An isoleucine set between a lysine and a phenylalanine stood out at this site, a hydrophobic side chain in a loop otherwise rich in charge. That loop and the neighbouring strands formed the surface that a nanobody faced on the target, a lipocalin-like domain-containing protein from Flavobacteriaceae. All structures and binding effects described here were computed, and none was measured.

Target sequence: MKIKKLLPFIFGLIFTTISCSSDDVDLNPNYPSEFINTWLESYEESYGIYRPSDYKIFPESIYRQSYTFMINNECEYLVLSPVDAHYIEKGYWEYIEKDNVINIYNPDKELFKKLKVTSIAAELLQIE

Starting nanobody: EVQLLESGGGLVQAGDSLRLSCAASGRISSAIIMGWFRQAPGKEREFVAAISNNGRRTYYADSVKGRFTISRDNAKNTVYLQMNSLKPEDTAIYYCAAVHVAYARNPFDPESYQYWGQGTQVTVSS

Predicted complex (target, then binder):
């Protein structure tokens, strides 16, 4: 999918360039490879601190958030509900480097959540 | 929605080796802990081994350490139990179990596991 450039006059489409040609999704992964992991919220350390799922045996909890980010822009995320059963949803993710934000999309490609990333390392993902 | 199918059980002599396999199918998450449990007649189901979703952490019951090795092949959604130096007391039905890491509490505890196979018999004669 691509029509990004104005061919200069051959096609007579020069009209001004009131064009919102947003037909490209840049799939070039400009994210630290450390994001590719399964992350559990280690809120006993502090809320917003995530560790790899095999970091430790986590204490029992019914509200422990989980995110898995994969190299093909697929993800899995736990949907936590105070009133309904929790469930694992499969969706999509992207990293917006200039804002340090992870966007998570549901299966219908609607925005589900934005995660503001304040730190990323081999065994740490910190979300505001 | 996740089904587990064990294979590789049988009758062997003490000192022999066996390799069990457990193939997962259905709606499989990438974030599954898998393990092996066993149950001898008249006994409660007991932990044997478990492996983290990425294979980097393994856990063993003391009675099998040094003899059994758990491994996984995530491309095949399959976990293995290599059982060496088998003893008559290893005789049991061996069950494969799985759980998503978000629900996992204790890899040693059968109540932490959501999905179970039907089991495969291992019999070790003297």
């Amino acid at each position: 999918m691509k029509i990004k450039k104005l061919l200069p006059f051959i096609f007579g489409l020069i009209f001004t360039t009131i064009s919102c040609s947003s037909d490209d999704v840049d799939l070039n992964p400009n994210y630290p490879s450390e994001f590719i992991n399964t992350w559990l919220e280690s809120y006993e350390e502090s809320y917003g601190i995530y560790r790899p799922s095999d970091y430790k045996i986590f204490p029992e909890s019914i509200y422990r958030q989980s995110y898995t980010f994969m190299i093909n822009n697929e993800c899995e995320y736990l949907v936590l509900s105070p009133v309904d059963a929790h469930y694992i949803e499969k969706g999509y993710w992207e990293y917006i480097e200039k804002d340090n934000v992870i966007n998570i999309y549901n299966p219908d490609k609607e925005l589900f959540k934005k995660l503001k990333v304040t730190s990323i390392a081999a065994e740490l993902l910190q979300i505001e | 929605e996740v089904q587990l199918l064990e294979s590789g059980g049988g009758l062997v002599q003490a000192g022999d080796s066996l390799r069990l396999s457990c193939a997962a199918s259905g709606r499989i998450s990438s974030a599954i802990i898998m393990g092996w449990f066993r149950q001898a007649p008249g006994k409660e189901r007991e932990f044997v081994a478990a492996i983290s979703n990425n294979g980097r952490r393994t856990y063993y019951a003391d009675s099998v350490k040094g003899r059994f090795t758990i491994s996984r092949d995530n491309a095949k959604n399959t976990v293995y139990l290599q059982m060496n130096s088998l003893k008559p007391e290893d005789t049991a039905i061996y069950y494969c179990a799985a759980v998503h890491v978000a629900y996992a509490r204790n890899p040693f505890d059968p109540e932490s596991y959501q999905y179970w196979g039907q089991g495969t018999q291992v019999t070790v004669s003297s």

Numbering runs sequentially along each chain and follows no antibody scheme. In the starting model, CDR1 hydrogen-bonded to target Glu76 and Lys90, and CDR2 to target Thr38, Ser53 and Asp54. CDR3 covered target Leu40, Leu78 and Ile88 and reached Glu60 in the loop. The loop isoleucine, Ile57, lay against binder Tyr59 and Pro107.

## Mutant 1: positions 29 and 53

Serine 29 to methionine, together with asparagine 53 to aspartate, was favored by the calculation. In CDR1, Ser29 had hydrogen-bonded to target Glu76, whereas Met29 lay across target Glu76, Ile88 and Lys90. A flexible, nonpolar chain plausibly suited the isoleucine and the aliphatic stems of its charged neighbours. In CDR2, Asp53 kept the hydrogen bond to target Ser53 but lost the one to Thr38. The effects could not be separated, and both mutations were carried forward.

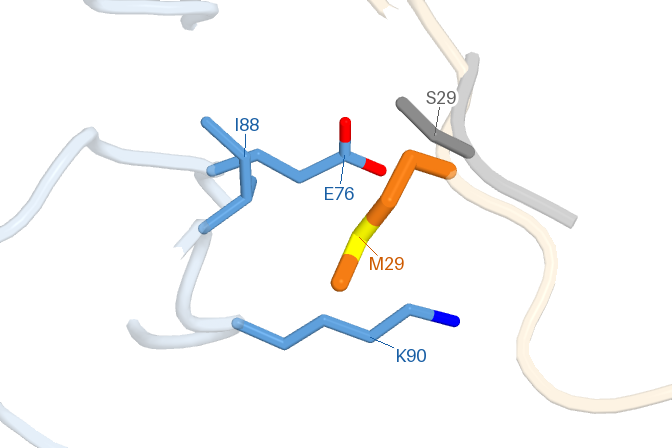
Serine 29 to methionine, with the old side chain in gray, the new one in orange and target Glu76, Ile88 and Lys90 in blue. Throughout, dashed lines are the polar contacts of just the one model drawn; the text counts only contacts that most of the models share.

## Mutant 2: position 29

Methionine 29 to arginine was predicted to bind worse than the best design so far. Arginine might have paired with target Glu76, but it only grazed it. The methionine's packing disappeared, as did the backbone hydrogen bond from binder Ser30 to that glutamate, although binder Ile28 gained contact with target Ile88. Nearby target Lys90 may have made a positive charge unwelcome. Methionine stayed.

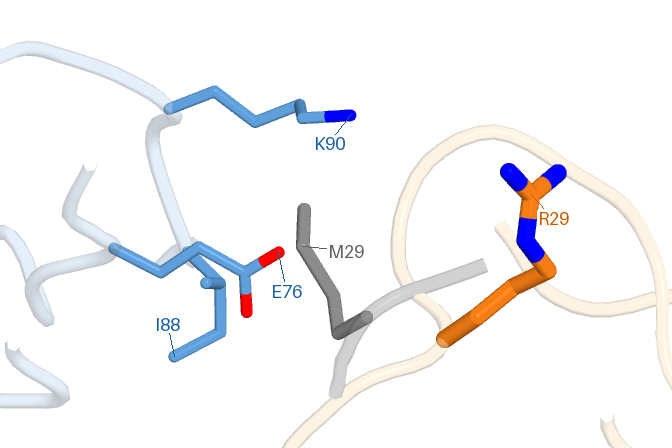
Methionine 29 to arginine beside target Glu76, Ile88 and Lys90.

## Mutant 3: positions 27 and 57

Arginine 27 to lysine and arginine 57 to lysine left predicted affinity essentially unchanged. In CDR1, Arg27 had formed a salt bridge with target Glu89 and a hydrogen bond to the backbone of Ile88, and lysine held neither. In CDR2, Lys57 preserved the packing and backbone bond with target Asp54, losing the bond to Tyr55. The contacts did not explain why these losses cost so little. Neither mutation was kept.

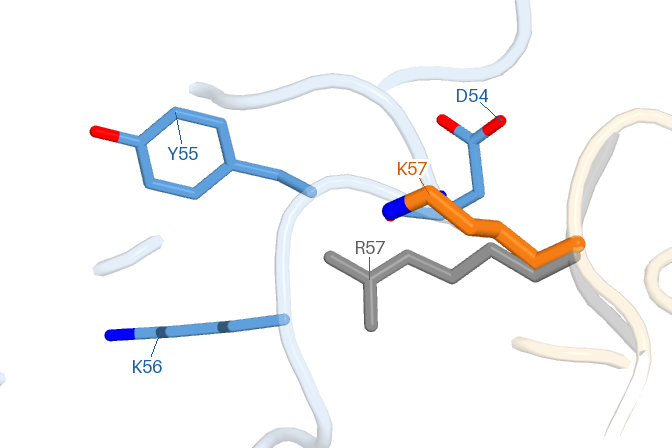
Arginine 57 to lysine beside target Asp54, Tyr55 and Lys56.

## Mutant 4: positions 27 and 54

With arginine 27 to isoleucine and asparagine 54 to valine, predicted affinity decreased sharply. Binder Ile27 found no stable partner, and Val54 in CDR2 could not replace the asparagine's hydrogen bond to target Asp54. Binder Met29 also lost its packing, and binder Asp53 came close to the like charge of target Asp54. New contacts from binder Tyr59 and His100 evidently did not compensate. Since the Arg27 contacts had seemed dispensable in mutant 3, position 54 or the wider rearrangement may have mattered more. The pair was discarded.

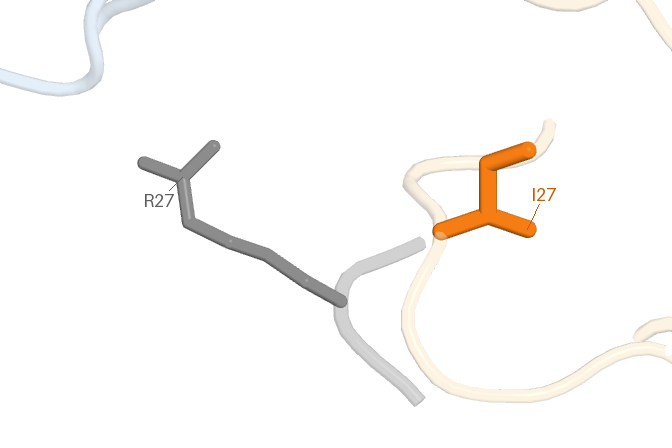
Arginine 27 to isoleucine, with the old binder laid onto the new pose and no target residue near enough to draw.

## Mutant 5: position 31

Alanine 31 to aspartate was strongly disfavored by the calculation. This CDR1 methyl group had rested on target Thr38, and the mutant could not be placed reliably, so there were no new contacts to interpret. A larger, charged group probably fitted poorly so near target Glu76. Alanine was retained.

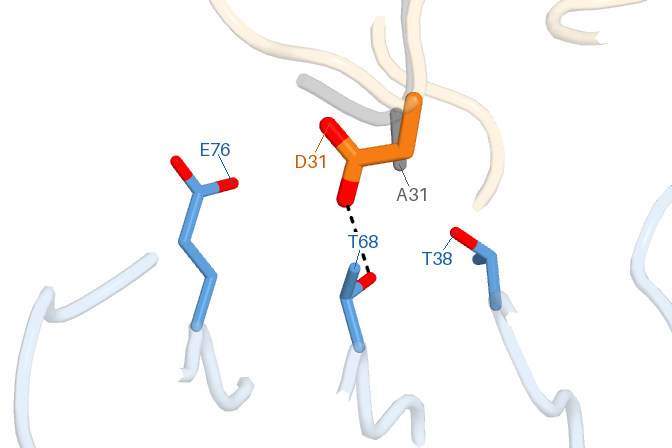
Alanine 31 to aspartate with target Thr38, Thr68 and Glu76.

## Mutant 6: positions 53 and 56

The mutant combining aspartate 53 to glutamate with arginine 56 to proline underperformed badly in silico and was dropped. Binder Glu53 still hydrogen-bonded to target Ser53, but Pro56 gave up the arginine's salt bridge with target Asp54. Binder Asn54 lost its bond to the same aspartate, and binder Val101 and Tyr103 came off target Leu40 and Leu78. Either proline's restricted backbone or the longer glutamate could have displaced CDR2, with consequences reaching CDR3.

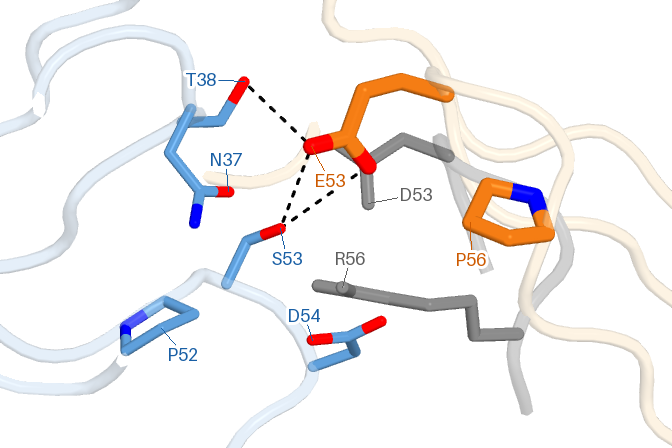
Aspartate 53 to glutamate and arginine 56 to proline near target Thr38, Ser53 and Asp54.

## Mutant 7: position 105

Arginine 105 to asparagine increased predicted affinity. In CDR3, the arginine had leaned on target Glu60 and formed a salt bridge with it. Asparagine instead hydrogen-bonded to the backbone of target Ser53, Lys56 and Phe58 while nestling against Ile57 and Phe58. A short amide can both donate and accept hydrogen bonds, and its fit to the loop's main chain was probably worth more than an ion pair competing with water. This became the best design so far.

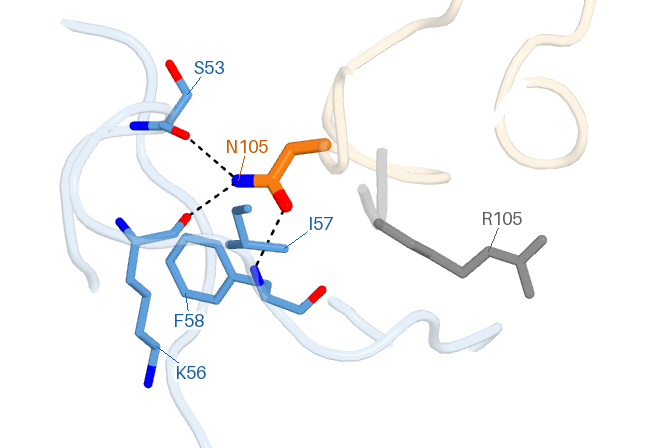
Arginine 105 to asparagine with target Ser53, Lys56, Ile57 and Phe58, the old binder laid onto the new pose.

## Mutant 8: positions 57 and 102

For arginine 57 to phenylalanine with alanine 102 to serine, the predicted effect was strongly negative. Binder Phe57 still touched target Asp54 but no longer bonded to its backbone. In CDR3, Ser102 turned the alanine's glancing contacts into hydrogen bonds with target Ser66 and the Arg64 backbone. Meanwhile binder Ile28 exchanged its backbone bond to target Lys90 for packing, and binder Met29 left target Glu76 and Ile88. The added bonds may have come at the price of CDR1's seating. Neither mutation was retained.

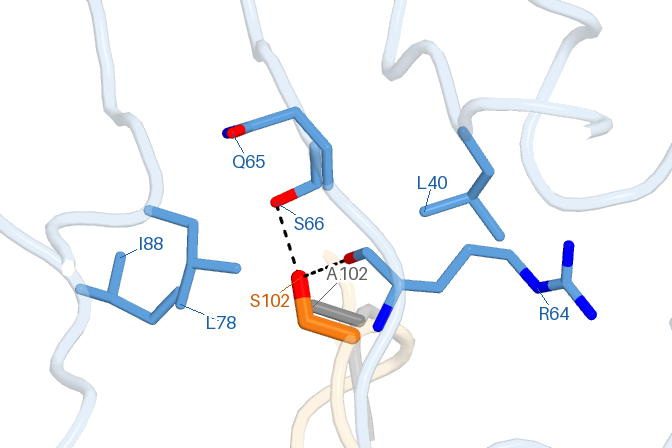
Alanine 102 to serine among target Leu40, Arg64, Ser66, Leu78 and Ile88.

## Mutant 9: positions 56 and 105

Arginine 56 to lysine, paired with asparagine 105 to arginine, was disfavored by the calculation and set aside. Binder Lys56 kept the positive charge yet scarcely reached target Asp54. Binder Arg105 returned to target Glu60, abandoning the loop backbone. That reversal of mutant 7 could account for the decline, leaving the cost of the lysine uncertain.

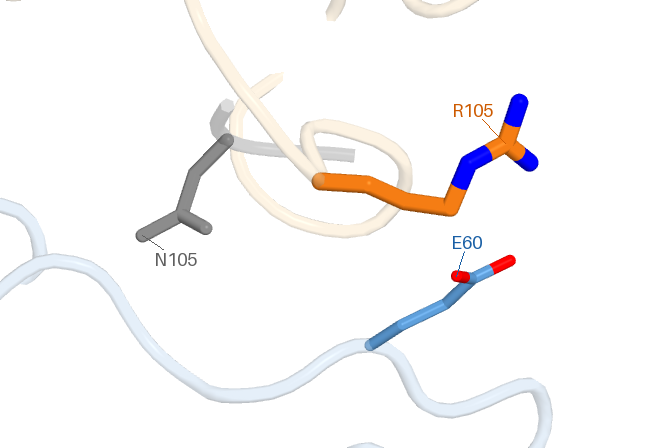
Asparagine 105 to arginine beside target Glu60, the old binder laid onto the new pose.

## Mutant 10: positions 56 and 105 again

Arginine 56 to histidine with asparagine 105 to leucine was predicted to bind far worse. Binder His56, shorter and mostly neutral, lost the salt bridge to target Asp54. Leucine resembles asparagine in size, but its side chain cannot hydrogen-bond, and it simply rested against target Glu60. Both polar losses probably contributed, and the best design so far stood.

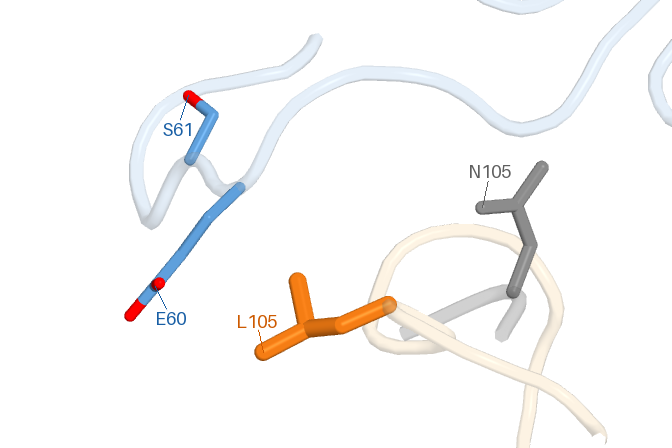
Asparagine 105 to leucine beside target Glu60 and Ser61, the old binder laid onto the new pose.

## Mutant 11: positions 30 and 105

Serine 30 to lysine and asparagine 105 to aspartate together decreased predicted affinity. In CDR1, Lys30 kept the backbone bond to target Glu76 but traded the serine's side-chain bond for contact with target Thr68 and Met70. Binder Asp53 regained its bond to target Thr38. Binder Asp105, lacking the amide's donor group, lost the loop backbone and sat near target Glu60, where repulsion was a likely penalty. Both mutations were left behind.

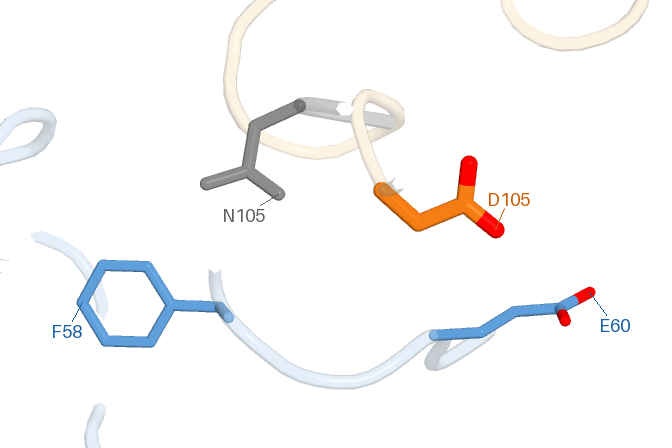
Asparagine 105 to aspartate with target Phe58 and Glu60, the old binder laid onto the new pose.

## Mutant 12: positions 33 and 103

Isoleucine 33 to glutamine with tyrosine 103 to phenylalanine outperformed the best design so far in silico. Position 33 in CDR1 had no lasting target contact before or after. In CDR3, Phe103 lost the tyrosine's bond to the backbone of target His86, stayed on Leu78, and gained packing on Ile88 and a main-chain hydrogen bond with Ser61. Removing the hydroxyl may have let the ring settle onto this hydrophobic patch, though an indirect effect of the glutamine could not be excluded. Both were carried forward, despite binder Asp109 now approaching the like charge of target Glu60.

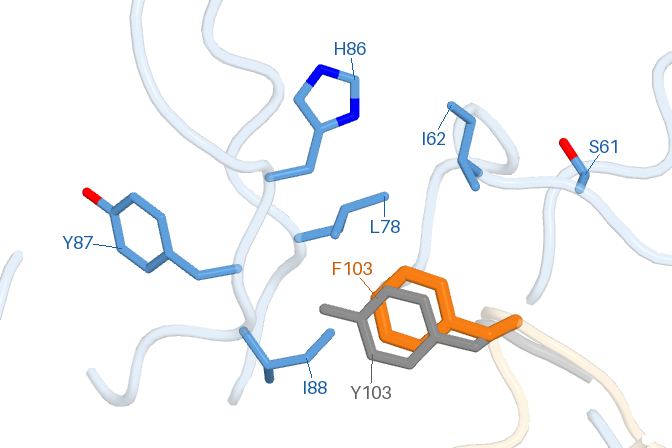
Tyrosine 103 to phenylalanine among target Ser61, Leu78, His86 and Ile88.

## Mutant 13: positions 53 and 100

Aspartate 53 to serine with histidine 100 to tryptophan was heavily disfavored by the calculation and was not kept. Binder Asp53 had bonded to target Ser53, and His100 in CDR3 had lain against target Ile88. The mutant gave no trustworthy binding geometry. Crowding by the bulky indole was one possibility, but neither mutation could be singled out.

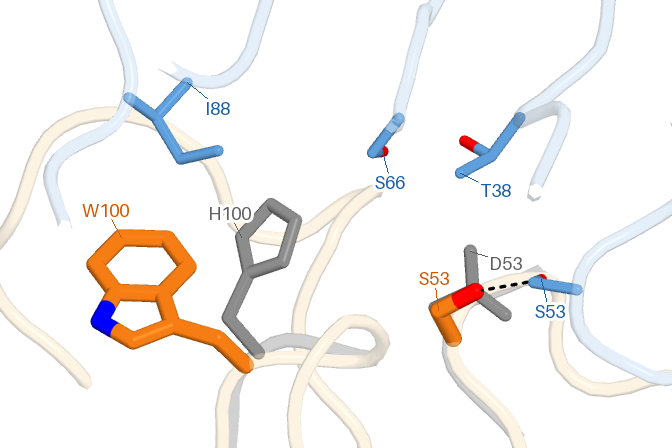
Aspartate 53 to serine and histidine 100 to tryptophan with target Thr38, Ser53, Ser66 and Ile88.

## Mutant 14: position 105

Asparagine 105 to glutamate had a large negative predicted effect. Like aspartate before it, glutamate lost the bonds to the target loop's backbone and lay against target Glu60. Its binder neighbours also let go: Phe103 lost its bond to target Ser61, Ala104 its contact with target Glu60, and Asn106 its contact with target Ile57. This single mutation supported the inference that the loop suited a neutral amide far better than an acid. Asparagine remained.

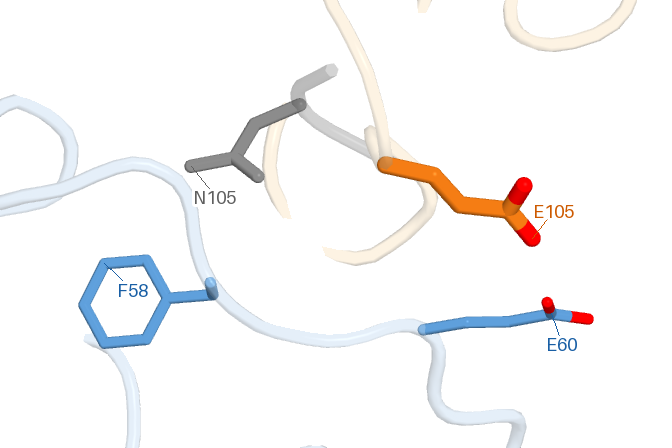
Asparagine 105 to glutamate with target Phe58 and Glu60, the old binder laid onto the new pose.

## Mutant 15: positions 106 and 108

Asparagine 106 to glutamate and phenylalanine 108 to tyrosine, both in CDR3, were roughly neutral in the calculation. Binder Glu106 rested on target Ile57 as the asparagine had, while position 108 lost only a marginal touch there. Binder Asp109 moved clear of target Glu60 without evident net benefit. These positions appeared tolerant, but neither mutation was adopted.

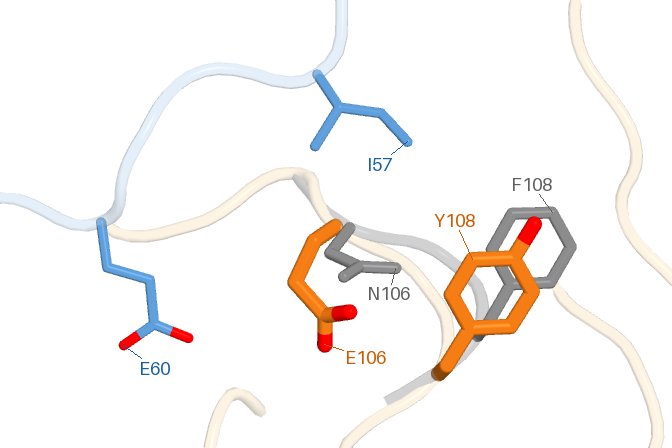
Asparagine 106 to glutamate and phenylalanine 108 to tyrosine near target Ile57 and Glu60.

## Mutant 16: position 31

Changing alanine 31 to glutamate decreased predicted affinity steeply. The longer chain touched target Thr38, Thr68 and Glu76 and hydrogen-bonded to Thr68, but brought its charge close to that of Glu76. Binder Met29 lost contact with target Glu76 and Lys90, and binder Asn106 with target Ile57. Repulsion and bulk probably outweighed the new contacts, and alanine stayed.

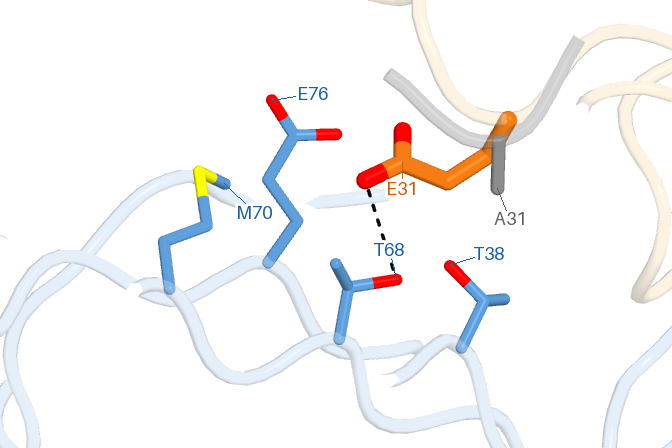
Alanine 31 to glutamate among target Thr38, Thr68, Met70 and Glu76.

## Mutant 17: positions 31 and 102

Alanine 31 to asparagine with alanine 102 to asparagine underperformed by a wide margin in silico. Binder Asn31 held no stable contact, whereas Asn102 bonded to target Ser66 and Thr68 and touched Ile88. Binder Ile28 and Phe103 lost their backbone bonds to target Lys90 and Ser61, and binder Val101 left target Leu40. As in mutant 8, new bonds at position 102 accompanied losses elsewhere, although the companion mutation again obscured the cause. Both alanines were retained.

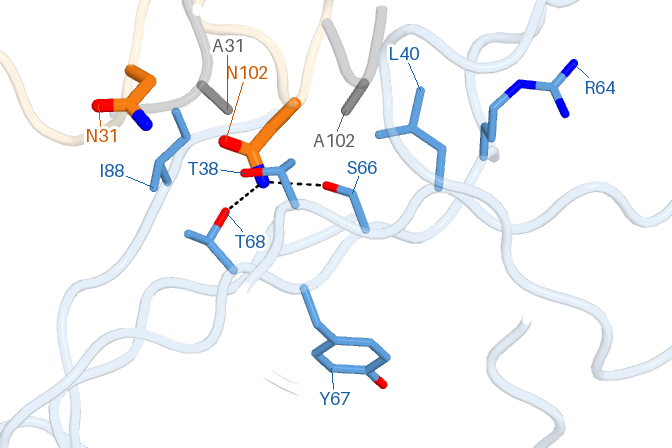
Alanine 102 to asparagine and alanine 31 to asparagine with target Thr38, Leu40, Ser66, Thr68 and Ile88.

## The resulting design and the target's preferences

Mutant 12 was the best design overall and was predicted to bind far better than the starting nanobody, with a confidently modelled interface. It carried serine 29 to methionine, isoleucine 33 to glutamine, asparagine 53 to aspartate, tyrosine 103 to phenylalanine and arginine 105 to asparagine.

Final sequence: EVQLLESGGGLVQAGDSLRLSCAASGRIMSAIQMGWFRQAPGKEREFVAAISDNGRRTYYADSVKGRFTISRDNAKNTVYLQMNSLKPEDTAIYYCAAVHVAFANNPFDPESYQYWGQGTQVTVSS

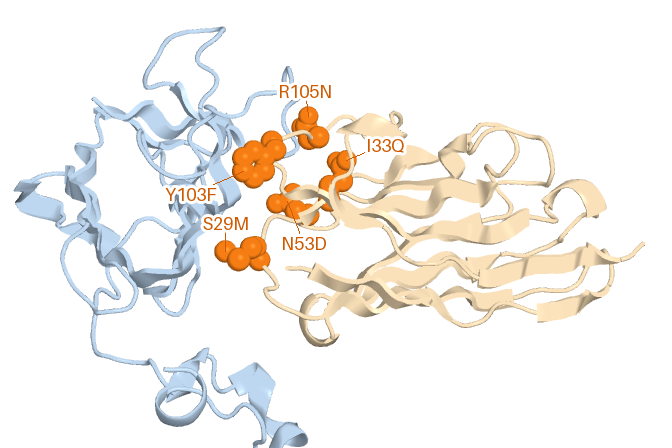
The whole final complex, with the target pale blue, the binder pale orange and side chains that differ from the start as orange spheres.

The predictions most clearly favored a short, neutral amide at binder position 105, bonded to the backbone of the target loop around Ile57. On the strands they favored nonpolar packing: binder Met29 across target Glu76, Ile88 and Lys90, and binder His100, Val101 and Phe103 over target Leu40, Leu78 and Ile88, although the methionine and phenylalanine each arrived with another mutation. Around target Ser53 and Asp54 they favored a polar CDR2, with Asp53 and Asn54 supplying hydrogen bonds, Arg56 a salt bridge, and arginine or lysine at 57 bonding to the target backbone.

The calculations argued against acids at binder positions 31 and 105, which faced target Glu76 and Glu60, and against arginine at 29 or 105. They favored keeping alanine at 31 and, less certainly, at 102. Extra hydrogen bonds at those small positions brought no predicted gain in mutants that also disturbed the existing CDR1 contacts.